Researcher: How can a nanobody cover exposed hydrophobic side chains on helices while also satisfying the charges and loop backbone around them? That is the problem at this site on a DUF1311 domain-containing protein from Acinetobacter.

The target sequence is: MKKQTWTLLCLSLFLSTLSYAETTKLTQAQYDQKMAEYTATVNSTKTVLDAKDNPATATEMKTAFCQRMDAYHQIAALSKANIELSTASVMLMVANRYLDQQEKSLTDAGMNESAFCPTAKALNVEDTK

The starting nanobody is: EVQLLESGGGEVQPGGSLRLSCAASGFTFGRYTMSWYRQAPGKQREWVSVIIYFGDTKYAESVKGRFTISRDNAKNTLYLQMSSLRAEDTAVYYCAKNGLGSLSVGESAVDYWGQGTLVTVKP

In silico complex, binder last:
């Protein structure tokens, strides 16, 4: 009985963490951390995009817009994949409402996000695969 | 108070050119999407062109290649350069400002309108 206790300890320390890049399923804590990160990105764009009187160049506004769109795309994708988690359905609804409103506005003007945002082009190609 | 004051309208022969100006005041001009609309006699007002707050431009199909929208943020002025004018371009032309953050076209996107300037292209 004493001979078997020494050989099993080496196997119990093998933490095989599969890459997060290969799974979309998160714990509630991991999901909450991601939502906080993407929300911080959205908040960082507010001084450029949402301030009536703060001067910004067209390039600064385009950069901030593309960052905000990417953050909402990530919120939507991650929330859909983890729809059973707390707040996920609300976050998905909020993100989709914003994205749909912006994409409709651009389409009405004969424009699309991929024409402005190189990251959106890359995400669109990745999404089709 | 937001004000939009159009000028540069007048009579012109077919094939001629005009430049419309819209002097803007009461807001931070460069932050907003701006558009030109027009209303021909007996017709509904229609969108002509937009310059979104990113600086990108788009045109109604009927004016593509003939009209150019531009803005000068230092002068708070929106422009519409019109060339190769046709009789069907006869209309009152309106400058329009969108609400904050709007990229949309169509009258529901418009926050403030100018008074309009008449362009007459003689038959």
């Amino acid at each position: 009985m004493k001979k078997q206790t020494w050989t099993l300890l080496c196997l119990s320390l093998f933490l095989s963490t599969l890459s997060y890049a290969e799974t979309t399923k998160l714990t509630q804590a991991q999901y909450d951390q991601k939502m906080a990160e993407y929300t911080a990105t959205v908040n960082s764009t507010k001084t450029v995009l949402d301030a009536k009187d703060n001067p910004a160049t067209a390039t600064e506004m385009k950069t901030a817009f593309c960052q905000r769109m990417d953050a909402y795309h990530q919120i939507a994708a991650l929330s859909k994949a983890n729809i059973e988690l707390s707040t996920a359905s609300v976050m998905l609804m909020v993100a989709n409402r914003y994205l749909d409103q912006q994409e409709k506005s651009l389409t009405d003007a004969g424009m699309n996000e991929s024409a402005f945002c190189p990251t959106a082009k890359a995400l669109n190609v990745e999404d089709t695969k | 108070e937001v004000q939009l004051l159009e000028s540069g309208g007048g009579e012109v022969q077919p094939g001629g050119s005009l430049r419309l100006s819209c002097a803007a005041s009461g807001f931070t001009f460069g932050r907003y999407t701006m558009s030109w609309y027009r209303q021909a006699p007996g017709k509904q007002r229609e969108w002509v062109s937009v310059i979104i707050y990113f600086g990108d431009t788009k045109y109604a199909e009927s004016v593509k290649g003939r009209f150019t929208i531009s803005r000068d943020n230092a002068k708070n002025t929106l422009y519409l350069q019109m060339s190769s004018l046709r009789a069907e371009d006869t209309a009152v032309y309106y400058c329009a400002k969108n609400g904050l953050g709007s990229l949309s076209v169509g009258e529901s996107a418009v926050d403030y309108w100018g008074q309009g300037t008449l362009v007459t292209v003689k038959p």

Modeller: Every structure and binding effect here is computed rather than measured. Numbering runs sequentially along each chain, without an antibody scheme.

Researcher: In the binder's CDR2, Ile52 rests against target Met111 and Phe116. Would you expect Ile52→Leu to help engagement?

Modeller: No, it should hinder it. No reliable pose emerges, so contacts cannot explain why such a conservative replacement hurts in this setting.

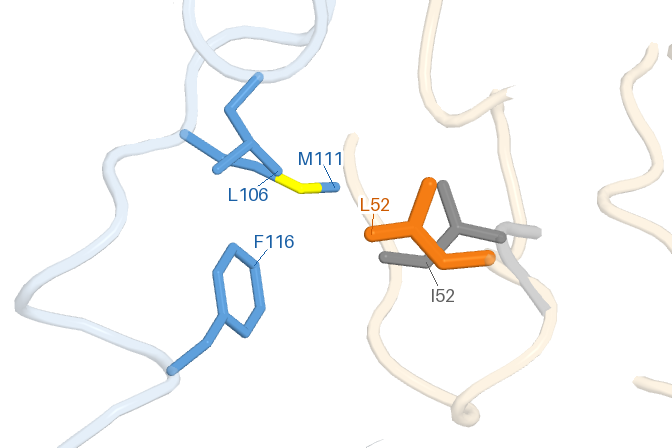
Ile52→Leu near target Met111 and Phe116, with the old side chain gray, the new one orange and target residues blue. Only one of the repeated predictions is pictured each time, with dashes for its possible hydrogen bonds; some don't hold up in repeat predictions, and the text doesn't count them.

Researcher: Does Ile52→Thr, at that same hydrophobic contact, give a tighter or looser binder than the start?

Modeller: Looser, by prediction, and its placement is uncertain. A smaller, polar side chain may cover this patch poorly. The start remains the working design.

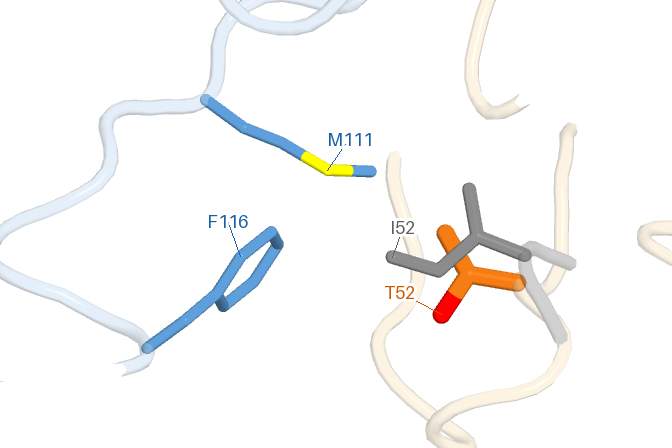
Ile52→Thr beside target Met111 and Phe116.

Researcher: Arg31 in CDR1 hydrogen-bonds to the backbone of target Val48, Ala51 and Asn54. Any binding benefit from Arg31→Ser?

Modeller: None. It is a large predicted liability, with no dependable pose. Serine is probably too short to bridge those backbone groups, so Arg31 stays.

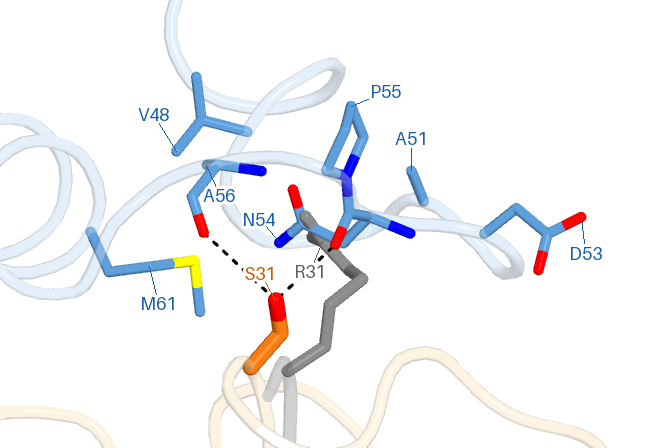
Arg31→Ser near target Val48, Ala51 and Asn54.

Researcher: Binder Thr57 grazes target Met111, and Leu100 in CDR3 lies against target Asp50 and Lys52. How would you categorise Thr57→Ala with Leu100→Tyr?

Modeller: Affinity-reducing, as modelled. The complex is uncertain, and neither replacement can be blamed separately. Both are dropped.

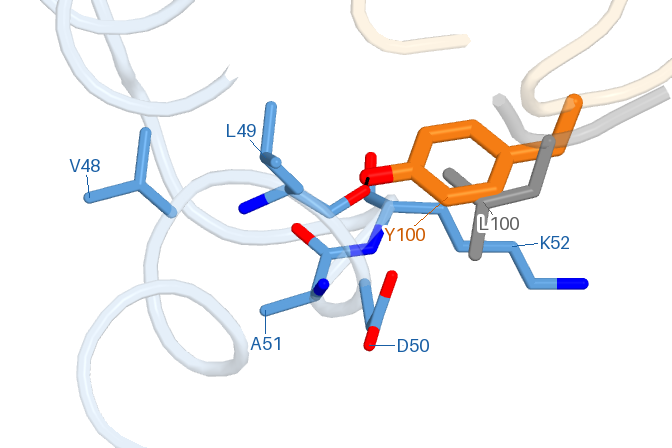
Leu100→Tyr near target Asp50, Ala51 and Lys52.

Researcher: Lys58 in CDR2 hydrogen-bonds to the target's Gly110 backbone and touches its Met111. Would Lys58→Gly compromise the hold?

Modeller: Unlikely; the hold is predicted to tighten, and this becomes the working design. Glycine only skims target Ala109 and Met111, but the binder's framework Trp47 now meets Ala109, and its Tyr53 reaches target Leu49. Binder Ile52 and Asp56 leave target Phe116, and binder Ser104 eases off target Ser105. Removing the long side chain may let the nanobody settle more favorably.

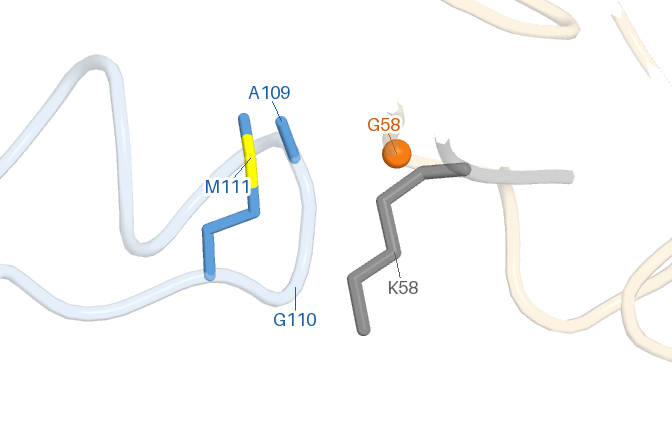
Lys58→Gly beside target Ala109, Gly110 and Met111.

Researcher: With binder Tyr53 on target Leu49 and Met61, and Gly58 hardly engaged, should Tyr53→Phe plus Gly58→Asp help?

Modeller: No, the pair is expected to hinder engagement greatly, and it has no trustworthy pose. The missing hydroxyl or the new acidic side chain could be responsible.

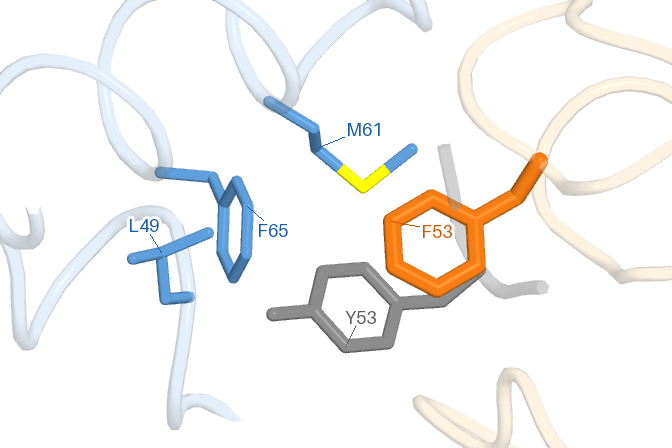
Tyr53→Phe near target Leu49, Met61 and Phe65.

Researcher: Binder Gly58 skims target Ala109 and Met111, while Gly101 in CDR3 has no steady partner. Is Gly58→Arg with Gly101→Asn tighter or looser than the working design?

Modeller: Far looser in the prediction, with no settled placement. Crowding at position 58 would fit, but position 101 may also need glycine's flexibility. Both glycines stay.

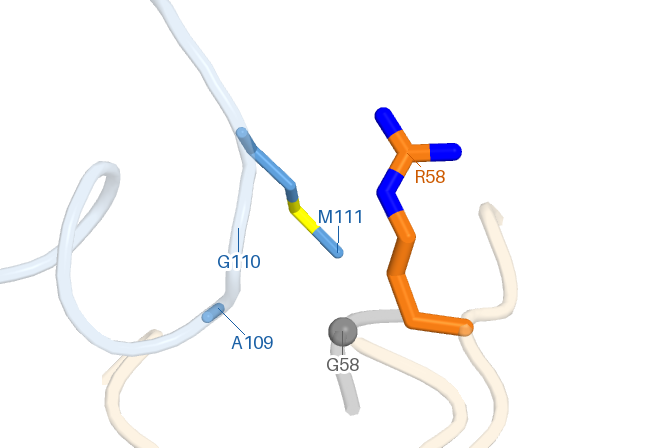
Gly58→Arg beside target Ala109, Gly110 and Met111.

Researcher: Neither Gly55 in CDR2 nor Gly106 in CDR3 touches the target consistently. Any benefit from Gly55→Asp with Gly106→Arg?

Modeller: Yes, a large predicted benefit, and both carry forward. Asp55 meets target Ala58, while Arg106 forms a salt bridge with target Asp108, despite the like charge of target Lys104 nearby. Binder Asp56 regains target Phe116, and binder Arg31 loses its packing against target Asn54. Recruiting two idle positions probably helps, though their shares cannot be separated.

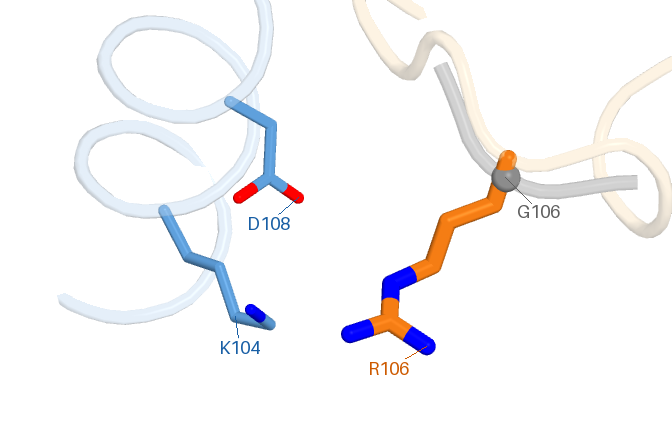
Gly106→Arg near target Lys104 and Asp108.

Researcher: In CDR3, Ser104 brushes target Ser105, and Val105 now leans on target Asp108. Where do you place Ser104→Leu with Val105→Asp?

Modeller: It is computed to be strongly affinity-reducing. Without a reliable pose, repulsion between the new aspartate and target Asp108 is only a guess, and leucine's bulk may contribute.

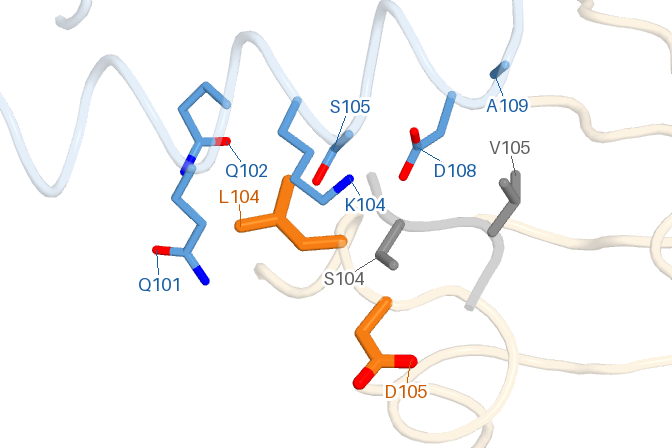
Ser104→Leu and Val105→Asp, overlaid on the earlier design's pose, near target Ser105 and Asp108.

Researcher: Binder Arg31 still bonds to the target backbone and touches target Met61, while binder Tyr32 grazes target Lys52. Would Arg31→Phe with Tyr32→Gln compromise the hold?

Modeller: Yes, severely, according to the prediction, and no clear binding mode emerges. Phenylalanine cannot donate arginine's hydrogen bonds, which is a plausible cause, although glutamine's effect is not isolated.

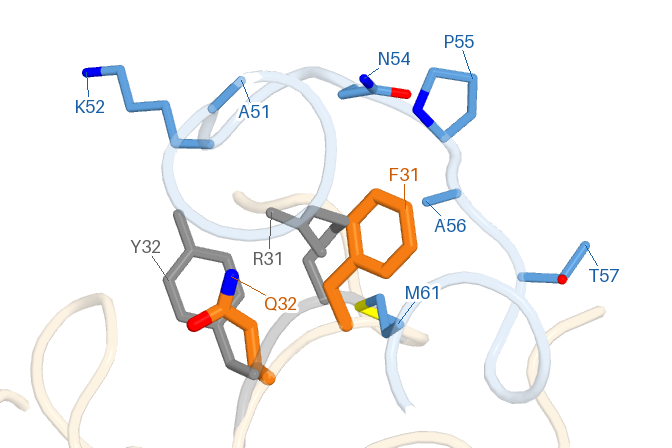
Arg31→Phe and Tyr32→Gln, overlaid on the earlier design's pose, near target Ala51, Lys52, Asn54 and Met61.

Researcher: Would you expect Tyr53→Trp to help, given that this binder tyrosine covers target Leu49 and Met61?

Modeller: No, it should hinder engagement badly. Tryptophan keeps both contacts and adds target Phe65, but binder Asp55 loses target Ala58. The larger ring may displace CDR2, so an extra contact need not mean a better fit.

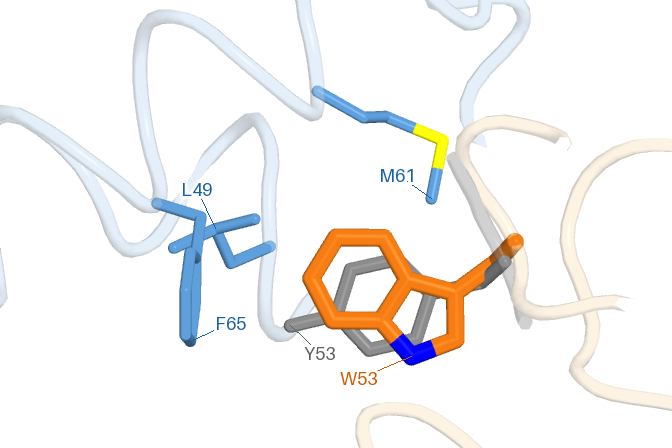
Tyr53→Trp among target Leu49, Met61 and Phe65.

Researcher: Binder Val105 rests on target Asp108, and binder Arg106 pairs with its charge. Is Val105→Asn with Arg106→Tyr tighter or looser?

Modeller: Much looser, as modelled. Asn105 hydrogen-bonds to the target's Asp108 backbone, Tyr106 bonds to target Lys104 and Asp108, and binder Arg31 again lies against target Asn54. These gains apparently cannot repay the lost salt bridge and valine packing.

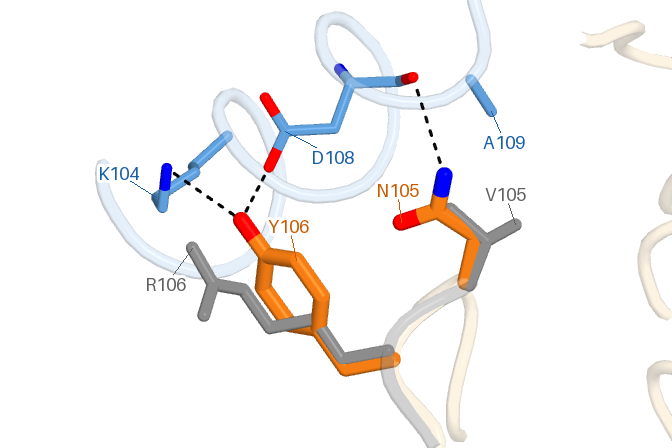
Arg106→Tyr and Val105→Asn near target Lys104, Asp108 and Ala109.

Researcher: Binder Ile52 now touches only target Met111, while binder Asp56 bridges to target Lys62 and contacts target Phe116. Any benefit from Ile52→Leu with Asp56→Glu?

Modeller: Yes, a predicted benefit, and both join the working design. Leu52 retains the methionine contact. Glu56 keeps aspartate's interactions and also lies along target Lys62, while binder Phe54 loses target Ala58. Since leucine alone fares worse in the starting design, glutamate's reach may be what helps, but the changed surroundings could also suit leucine better.

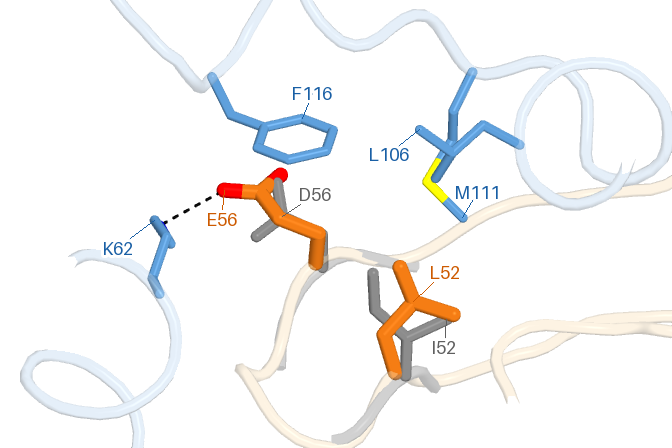
Asp56→Glu and Ile52→Leu near target Lys62, Met111 and Phe116.

Researcher: Thr28 in CDR1 lightly touches target Lys52 and Asp53, and binder Asp55 sits against target Ala58. How would you classify Thr28→Ser with Asp55→Glu?

Modeller: About affinity-neutral in the prediction, so neither is kept. Ser28 brushes target Lys52 and Glu55 still meets target Ala58, suggesting that both positions tolerate close substitutes.

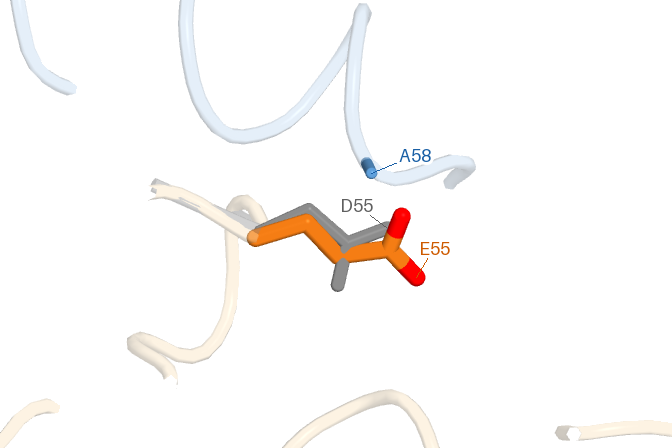
Asp55→Glu beside target Ala58.

Researcher: Would Val105→Ile, where the binder leans on target Asp108, weaken the hold?

Modeller: Unlikely; the computed hold stays about the same. Isoleucine adds contact with target Ala109, but binder Arg106 loses its salt bridge. The effects may cancel, and valine remains.

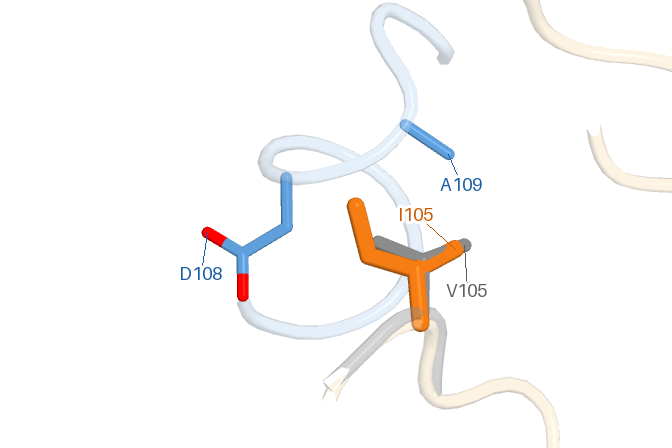
Val105→Ile beside target Asp108 and Ala109.

Researcher: Binder Ser104 makes only glancing contact with target Ser105. Should Ser104→Lys help?

Modeller: No, predicted engagement seems unaffected. Lysine merely skirts target Gln101 and Ser105, probably too loosely to matter, so serine stays.

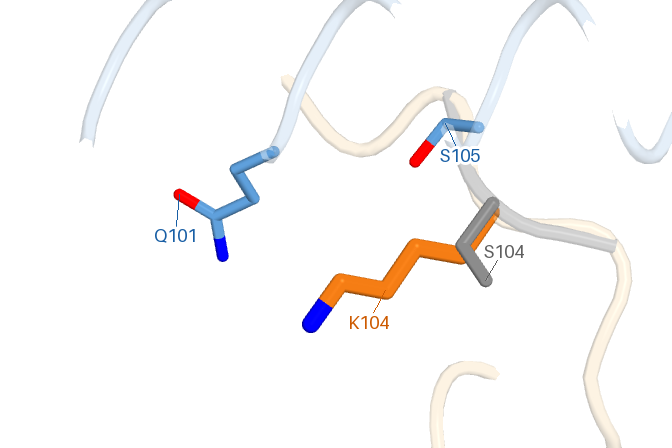
Ser104→Lys near target Gln101 and Ser105.

Researcher: Binder Leu100 covers target Asp50, Ala51 and Lys52, and binder Val105 touches target Asp108. Is Leu100→Asp with Val105→Arg tighter or looser?

Modeller: Far looser, by prediction. Asp100 scarcely reaches target Lys52. Arg105 contacts target Asp108 and bonds to its backbone, but binder Arg106 loses its salt bridge. Charges that look complementary seem to be a poor trade for the existing interactions, though neither replacement is isolated.

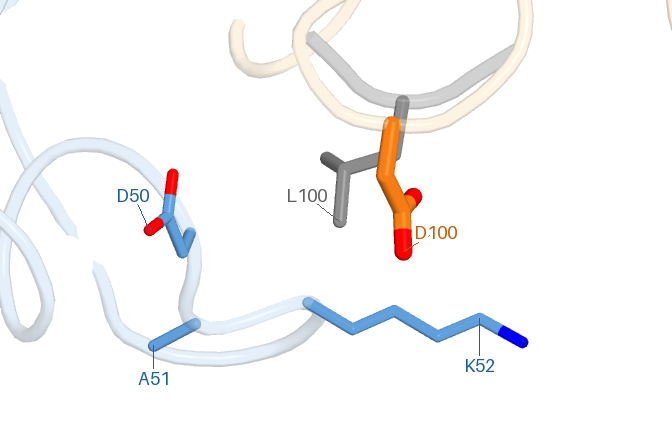
Leu100→Asp near target Asp50, Ala51 and Lys52.

Researcher: Which design ranks best overall?

Modeller: The one carrying Ile52→Leu, Gly55→Asp, Asp56→Glu, Lys58→Gly and Gly106→Arg. It is predicted to bind far better than the start, with a confidently modelled interface.

Its sequence is: EVQLLESGGGEVQPGGSLRLSCAASGFTFGRYTMSWYRQAPGKQREWVSVILYFDETGYAESVKGRFTISRDNAKNTLYLQMSSLRAEDTAVYYCAKNGLGSLSVRESAVDYWGQGTLVTVKP

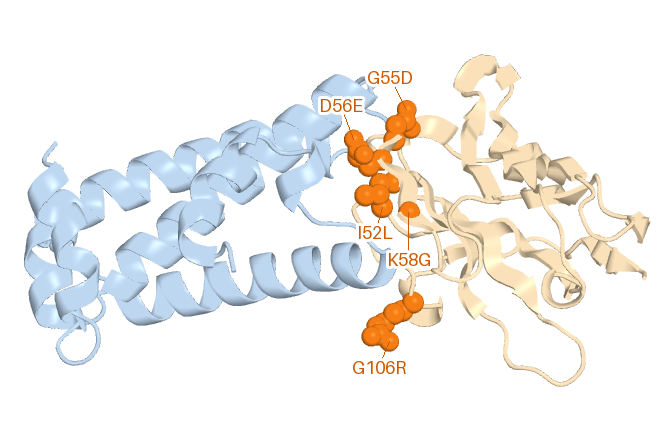
The whole final complex, with the target pale blue, the binder pale orange and side chains that differ from the start as orange spheres.

Researcher: So what does this target want from a binder?

Modeller: The predictions favor a hydrophobic center. Binder Tyr53 covers target Leu49 and Met61, binder Phe54 covers target Met61, Phe65 and Phe116, and binder Leu103 meets target Phe65 and Leu106. The binder's Trp47, Leu52, Leu100 and Val105 extend that packing.

Around it, they favor Arg31 donating hydrogen bonds to the target backbone, an acid at position 56 facing target Lys62, and arginine at 106 facing target Asp108. Either acid suits position 55, and glycine does best at 58.

They argue against serine at 31, threonine at 52 and tryptophan at 53. On the weaker evidence of paired replacements, they also discourage phenylalanine at 31, returning a charge to 58, replacing Leu100, and polar or charged side chains at 105.